A nanobody against a coil-containing protein

The target is a coil-containing protein, or possibly one domain of it, and the binder is a nanobody of 120 residues.

Target sequence: MIAARFTQRANTITHKVANMNMKNFEYQHLPPHLQEISKPIGELAIAMNESLPDGEEKEIGLRKLLEAKDCLVRSKLGN

Starting nanobody: QVQLQESGGGSVQAGGSLRLSCVASGSIYIISRMDWYRQAPGKQRELVAGINLLGVTSYGDFVKGRFTISRDNAKNTVYLQMDSLKPEDTAVYYCAARESRFGKPAEEYWGHGTQVTVSS

Structure prediction before any mutation:
Amino acid sequence: MIAARFTQRANTITHKVANMNMKNFEYQHLPPHLQEISKPIGELAIAMNESLPDGEEKEIGLRKLLEAKDCLVRSKLGN
Amino acid sequence: QVQLQESGGGSVQAGGSLRLSCVASGSIYIISRMDWYRQAPGKQRELVAGINLLGVTSYGDFVKGRFTISRDNAKNTVYLQMDSLKPEDTAVYYCAARESRFGKPAEEYWGHGTQVTVSS
Repeated sequence: MIAARFTQRANTITHKVANMNMKNFEYQHLPPHLQEISKPIGELAIAMNESLPDGEEKEIGLRKLLEAKDCLVRSKLGN
Repeated sequence: QVQLQESGGGSVQAGGSLRLSCVASGSIYIISRMDWYRQAPGKQRELVAGINLLGVTSYGDFVKGRFTISRDNAKNTVYLQMDSLKPEDTAVYYCAARESRFGKPAEEYWGHGTQVTVSS
């Protein structure tokens, strides 16, 4: 059935996107004052990624968390 | 290359208490989870308790509220408070740690184990 194949393909794509987003949570290269923001968010991302089942909602949640982290880091920089 | 070192094992009478400690050392990045497992002679290794970065805990069904896991992230140390010990709790207790990396597979590490003996 077309629906079953589409669902399986969607899960594969979701898995690849989650892996890409996790790299963007890396914080150790940042200056200590930016790590005050990025480290707790990166650690939250790890905990959520490891405790929640793979799927569309997890992918969306991690992407929104990454966007939030980037905004808060920019706020620290005075933007 | 994380090294785990357990301590606090020993002999105790039934109804007694012990506190196990496990210290992680070496080149540590992010330890996302620490667990205690146990293995009695002739039995499969089984999860006793686990705790993640957020302090979320899980326990094996046999624990029945008798044990409490806690974590001191500043010291990279996990503790297992064991109360109301029974002879059935006699086993080697192992510490395990998951080291997570962004965009890479996590690494798993195990300690050498500490003996807990509970006499009737």

The target's site includes helical residues Met22, Lys23 and Phe25, loop residues Glu26, Tyr27 and Gln28, and a helical stretch from Gly42 to Glu50. All structures and binding outcomes here are computed, not measured. Numbering runs sequentially along each chain, without an antibody scheme. Mutations are always in the nanobody, and each mutant is compared with its parent, the best design up to that point.

What does Y29R/R98Y/F102I do to the starting design? Tyr29 in CDR1 rests against the target's Gln28. In CDR3, Arg98 forms a salt bridge with Glu50, and Phe102 nestles among Met22, Phe25, Glu26, Tyr27, Gly42 and Ile46. The mutant is predicted to bind far worse, with no reliable placement on the target. Losing both a charge pair and a well-surrounded ring could explain this.

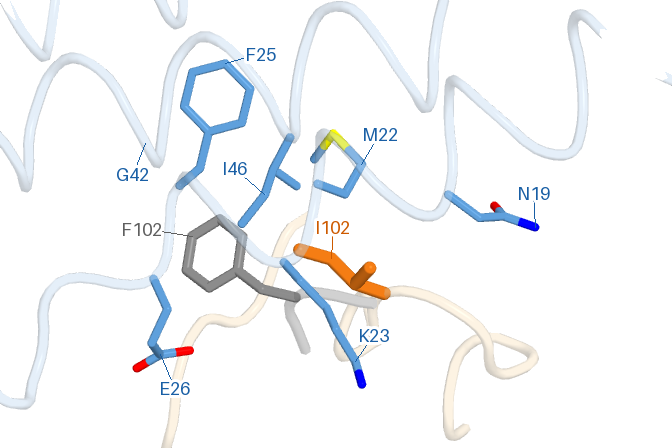
F102I overlaid on the parent's pose near Met22, Phe25 and Ile46, with the old side chain gray, the new one orange and target residues blue. Here and below, any dashes link polar atoms that lie close in one sampled model; the text counts only contacts that most of the models share.

How does F102Y/G103A fare? Phe102 occupies that largely nonpolar pocket, while Gly103 grazes the target's Asn19, Met22 and Lys23. Predicted binding is much worse, and the pose is uncertain. The pocket may have no place for tyrosine's hydroxyl, though the alanine could also contribute.

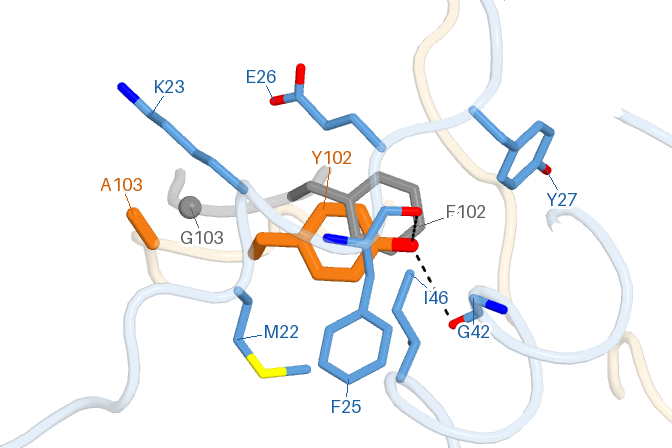
F102Y/G103A beside the target's Met22, Lys23, Phe25 and Tyr27.

What about Y29F/S100K/F102Y? Tyr29 touches Gln28, Phe102 fills the pocket, and Ser100 in CDR3 lies against Ile46 while hydrogen-bonding to Glu50. This mutant is predicted to bind far worse and cannot be placed confidently. Lysine might complement Glu50 in charge yet be too long for the serine's spot, and Tyr102 is again a suspect.

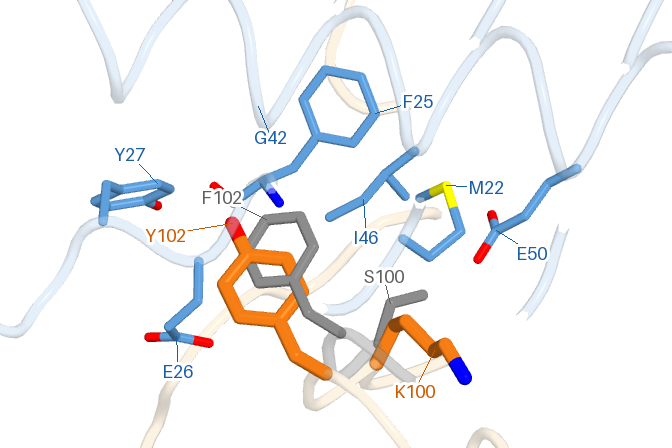
F102Y and S100K overlaid on the parent's pose near Phe25, Ile46 and Glu50.

What follows from Y29H/L53F/R98N/G103D? Tyr29 meets Gln28, Leu53 in CDR2 leans on Glu43, Arg98 pairs with Glu50, and Gly103 skims Lys23 and its neighbors. The prediction is for much worse binding, without a dependable pose. Removing a positive charge and adding a negative one probably suits this glutamate-rich site poorly, and the ring at 53 may crowd the helix.

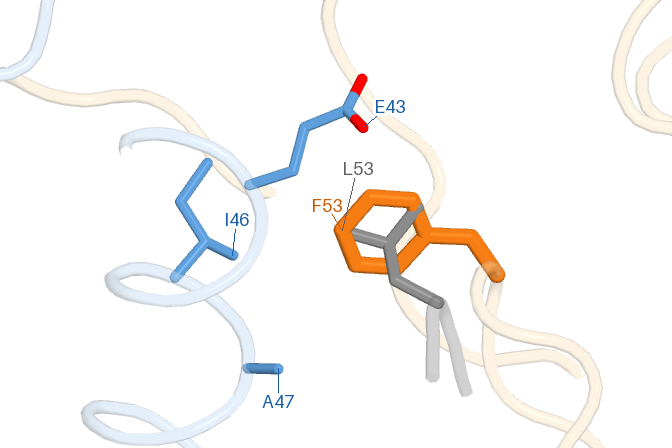
L53F beside the target's Glu43, Ile46 and Ala47.

How does L53I/G103R compare? Leu53 sits against Glu43, and Gly103 makes only glancing contact with the target. The mutant is predicted to bind better and becomes the parent. Ile53 keeps the Glu43 contact, while Arg103 lies along Lys23 and forms a salt bridge with Glu26. Phe102 loses touch with Gly42 but gains a backbone-to-backbone hydrogen bond with Lys23. These new bonds plausibly outweigh the like charges of Arg103 and Lys23, although Ile53 may help too.

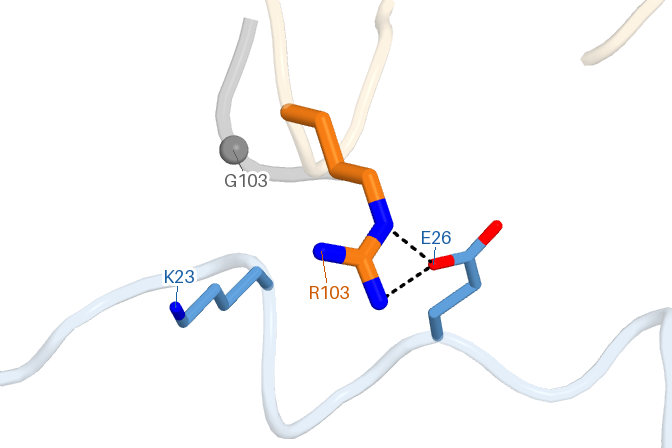
G103R near Lys23 and Glu26, with the parent overlaid on the mutant's pose.

What happens with Y29G/S58N/A106P/E108D? In this parent, Tyr29 touches and hydrogen-bonds to Gln28, and the backbone of Ala106 in CDR3 hydrogen-bonds to the target's Arg5. Ser58 in CDR2 and Glu108 in CDR3 have no steady contacts. Binding is predicted to be better, so all four mutations are carried forward. Gly29 only brushes Gln28, Pro106 only brushes Glu50, Asn58 stays free, and Arg98 loses its salt bridge. Meanwhile the nanobody's Asp108, Asp35 and Ala96 come against the target's Ile2, with Asp35 also hydrogen-bonding to its backbone. This hold on the N-terminus may more than repay the losses.

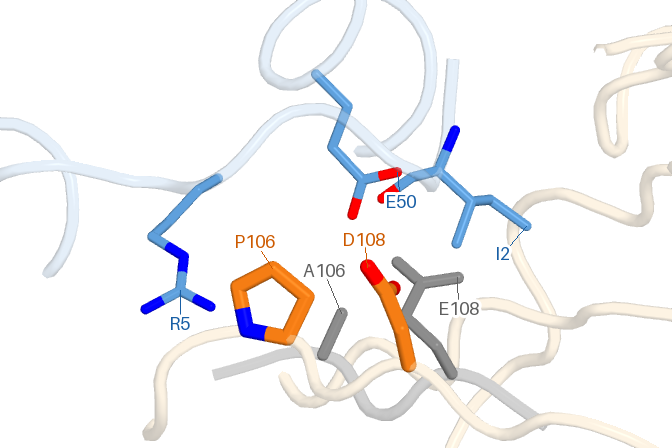
E108D and A106P with the target's Ile2, Arg5 and Glu50.

Where does S32D/R33L/I53N/P106R lead? In CDR1, Ser32 hydrogen-bonds to Glu50 and Arg33 rests on Ile2. Ile53 contacts Glu43, and Pro106 grazes Glu50. The mutant is predicted to bind far worse, and no trustworthy pose emerges. One likely cause is Asp32, which replaces a hydrogen-bond donor with a charge that would repel Glu50.

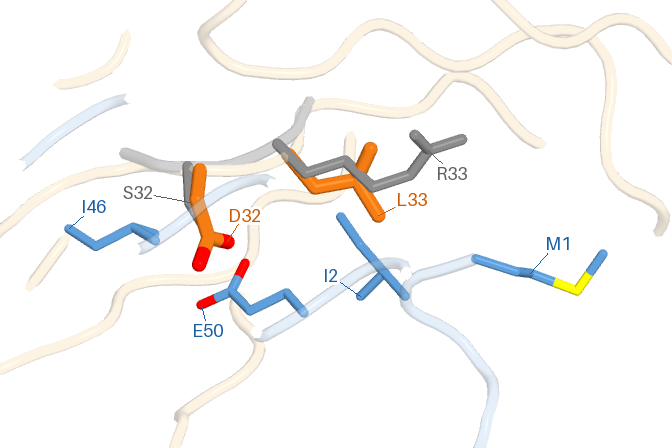
R33L and S32D overlaid on the parent's pose near Ile2, Ile46 and Glu50.

What is the effect of G29L/R98Y/S100L/D108N? Gly29 lightly touches Gln28, Arg98 and Asp108 both lie against Ile2, and Ser100 hydrogen-bonds to Glu50. Much worse binding is predicted, with the placement unresolved. Leucine cannot supply the serine's hydrogen bond, and the added bulk at 98 and 100 may not fit.

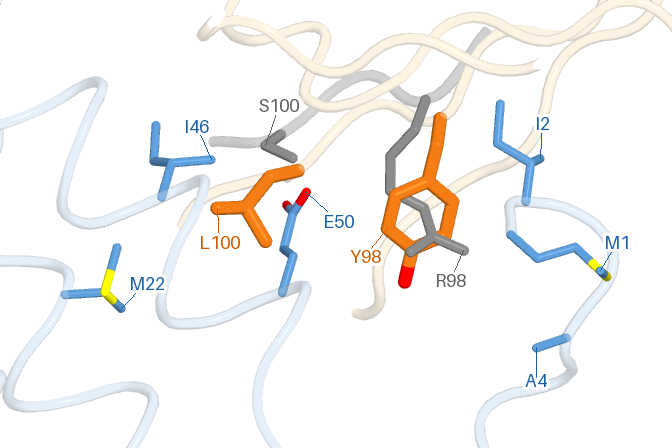
R98Y and S100L overlaid on the parent's pose near Ile2, Ile46 and Glu50.

How does I28N/I30V/R101K turn out? In CDR1, Ile28 skims the target's Gln28, and Ile30 sits against Tyr27 and Ile46. Arg101 in CDR3 has no lasting contact. This mutant is predicted to bind better and takes over as parent. Asn28 still skims Gln28, Val30 keeps Ile46 but leaves Tyr27, Lys101 stays free, and Ala96 loses Ile2. The contacts do not explain the gain.

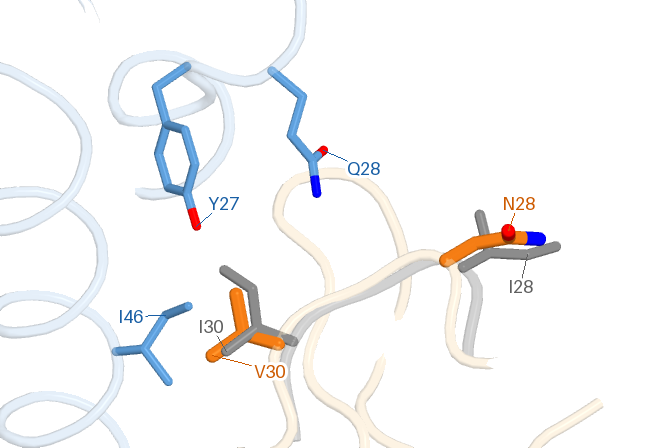
I30V and I28N beside the target's Tyr27, Gln28 and Ile46.

What does I53L/V56A bring? Ile53 leans on Glu43, while Val56, also in CDR2, has no steady partner. The mutant is predicted to bind worse. The restored Leu53 reaches Ala47 as well as Glu43, but the nanobody's Leu54 loses contact with the target's Leu44. Isoleucine may seat this loop better, though the change at 56 could equally be responsible.

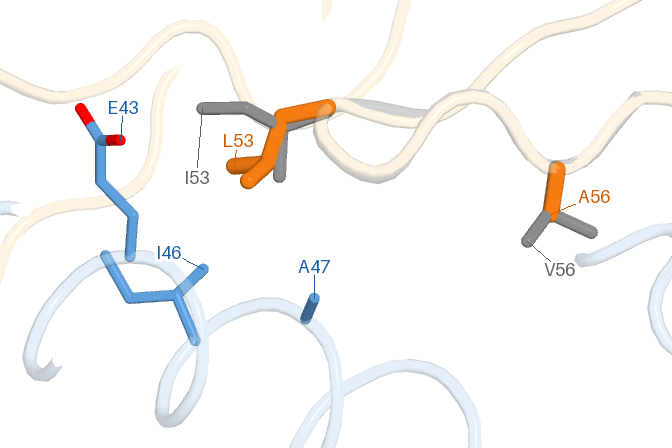
I53L/V56A near Glu43, Ile46 and Ala47, with the parent overlaid on the mutant's pose.

What comes of N52M/F102I? Asn52 in CDR2 grazes Ala47. Phe102 fills its pocket, which again includes Gly42, and keeps its backbone bond to Lys23. Predicted binding is far worse, with no convincing pose. Isoleucine is hydrophobic but probably cannot cover the same surface as a flat ring, and Met52 may add crowding.

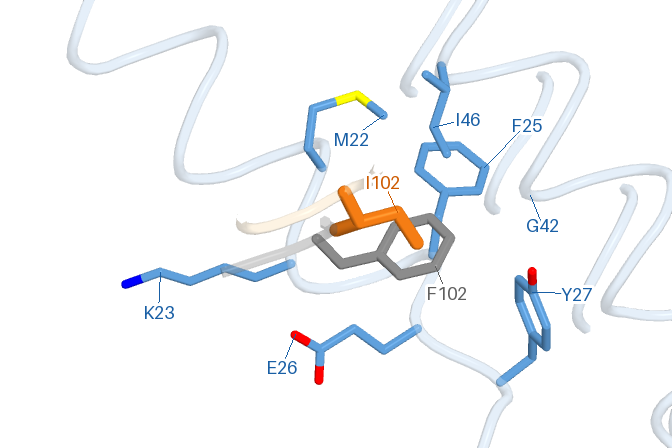
F102I among the target's Met22, Phe25, Tyr27 and Ile46.

And N58V/F102G? Asn58 just reaches the target's Met1, whereas Phe102 spans the pocket from Met22 to Ile46. This pair is predicted to bind much worse and finds no settled position. Glycine would leave the pocket empty, a likelier cause than the change at the interface's edge.

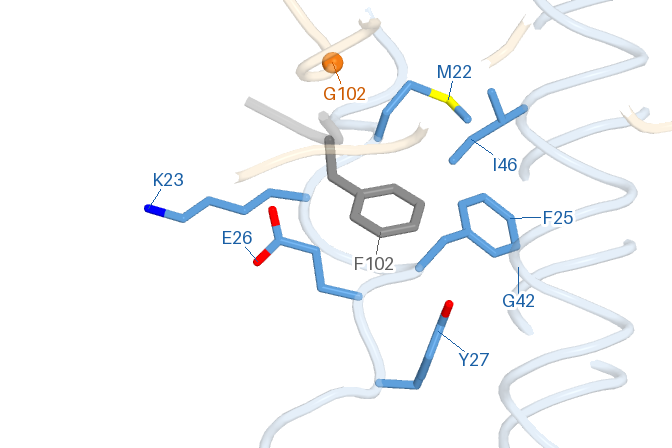
F102G among the target's Met22, Phe25, Tyr27 and Ile46.

How does V30Y/S32G/I53N perform? Val30 contacts Ile46, Ser32 hydrogen-bonds to Glu50, and Ile53 rests on Glu43. The mutant is predicted to bind far worse. Tyr30 touches Ile46 and Glu43 and hydrogen-bonds to the latter, Asn53 bonds to the Glu43 backbone, and Gly32 has no steady contact. The new hydrogen bonds apparently do not make up for the lost Glu50 bond and nonpolar packing at 53.

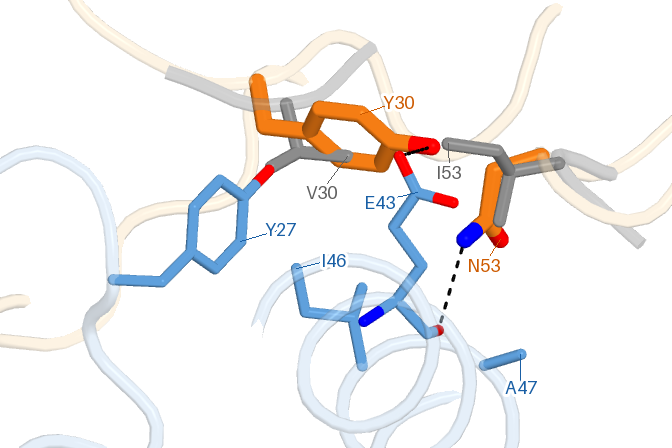
V30Y and I53N beside the target's Tyr27, Glu43, Ile46 and Ala47.

What results from V30L/I53S/L54V/R103Y? Val30 meets Ile46, Ile53 meets Glu43, Leu54 covers Leu44 and Ala47, and Arg103 lies along Lys23 while pairing with Glu26. Binding is predicted to be much worse, and the pose is unreliable. Tyrosine cannot form the salt bridge, and the smaller CDR2 side chains probably cover less of the helix.

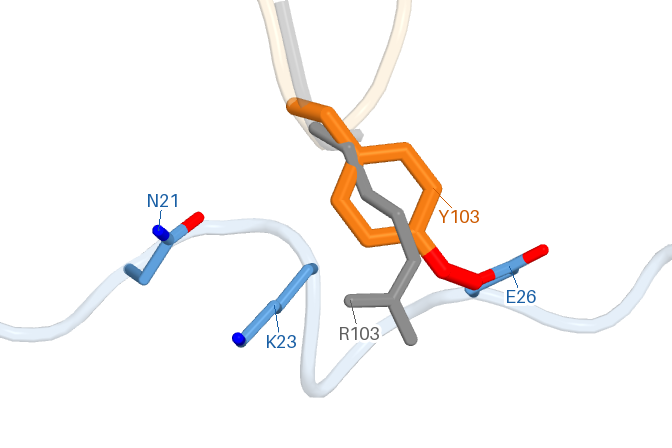
R103Y beside the target's Asn21, Lys23 and Glu26.

What does N58D/F102W do? Asn58 brushes Met1, and Phe102 sits in the pocket by Phe25 and Tyr27. The mutant is predicted to bind far worse, without a confident placement. Tryptophan is aromatic but may be too large here, and a cost from the new charge at 58 cannot be excluded.

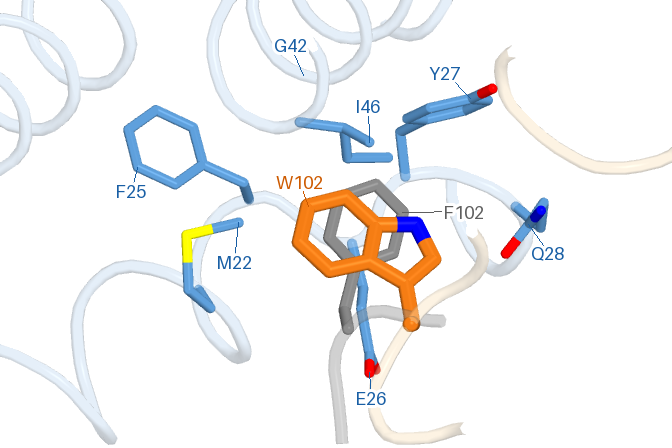
F102W among the target's Met22, Phe25, Tyr27 and Ile46.

How does S100Y/F102K/R103N fare? Ser100 touches Ile46 and bonds to Glu50, Phe102 holds the pocket, and Arg103 pairs with Glu26 beside Lys23. Far worse binding is predicted, with no clear pose. Together these mutations add bulk at 100, put a charge into a largely nonpolar pocket and remove a salt bridge, any of which could be costly.

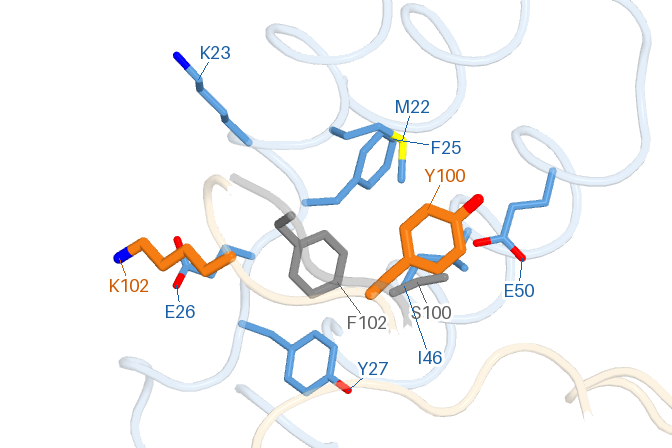
F102K and S100Y overlaid on the parent's pose near Met22, Phe25, Ile46 and Glu50.

The best design overall is I28N/Y29G/I30V/L53I/S58N/R101K/G103R/A106P/E108D. It is predicted to bind far better than the starting nanobody, and its modelled interface is moderately confident.

Final nanobody: QVQLQESGGGSVQAGGSLRLSCVASGSNGVISRMDWYRQAPGKQRELVAGINILGVTNYGDFVKGRFTISRDNAKNTVYLQMDSLKPEDTAVYYCAARESKFRKPPEDYWGHGTQVTVSS

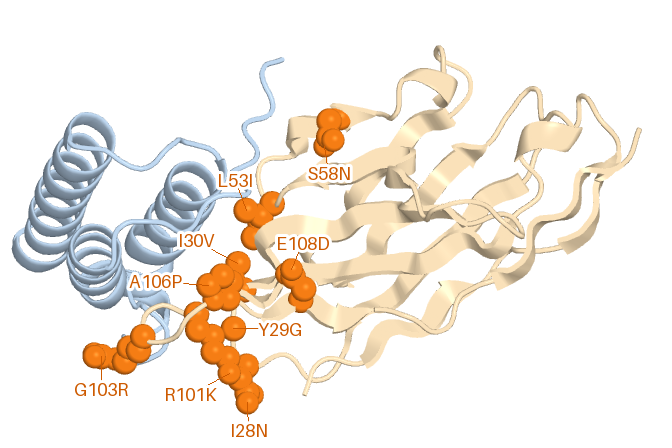
The final complex, with the target pale blue, the nanobody pale orange and side chains that differ from the start as orange spheres.

No mutation was tested alone, so the lessons rest on combinations. Above all, the predictions favor phenylalanine at nanobody position 102, in the pocket formed by the target's Met22, Phe25, Glu26, Tyr27, Gly42 and Ile46. Beside it they favor arginine at 103 to pair with Glu26, and small hydrogen-bonding serines at 32 and 100 facing Glu50. Along the helix they favor aliphatic side chains: Val30 on Ile46, Ile53 on Glu43, and Leu54 on Leu44 and Ala47. The nanobody's Tyr29 and the salt bridge from Arg98 appear dispensable. The predictions argue against replacing Phe102, even with another aromatic, and against bulk at 100, polar residues at 53, and negative charges facing the site's glutamates.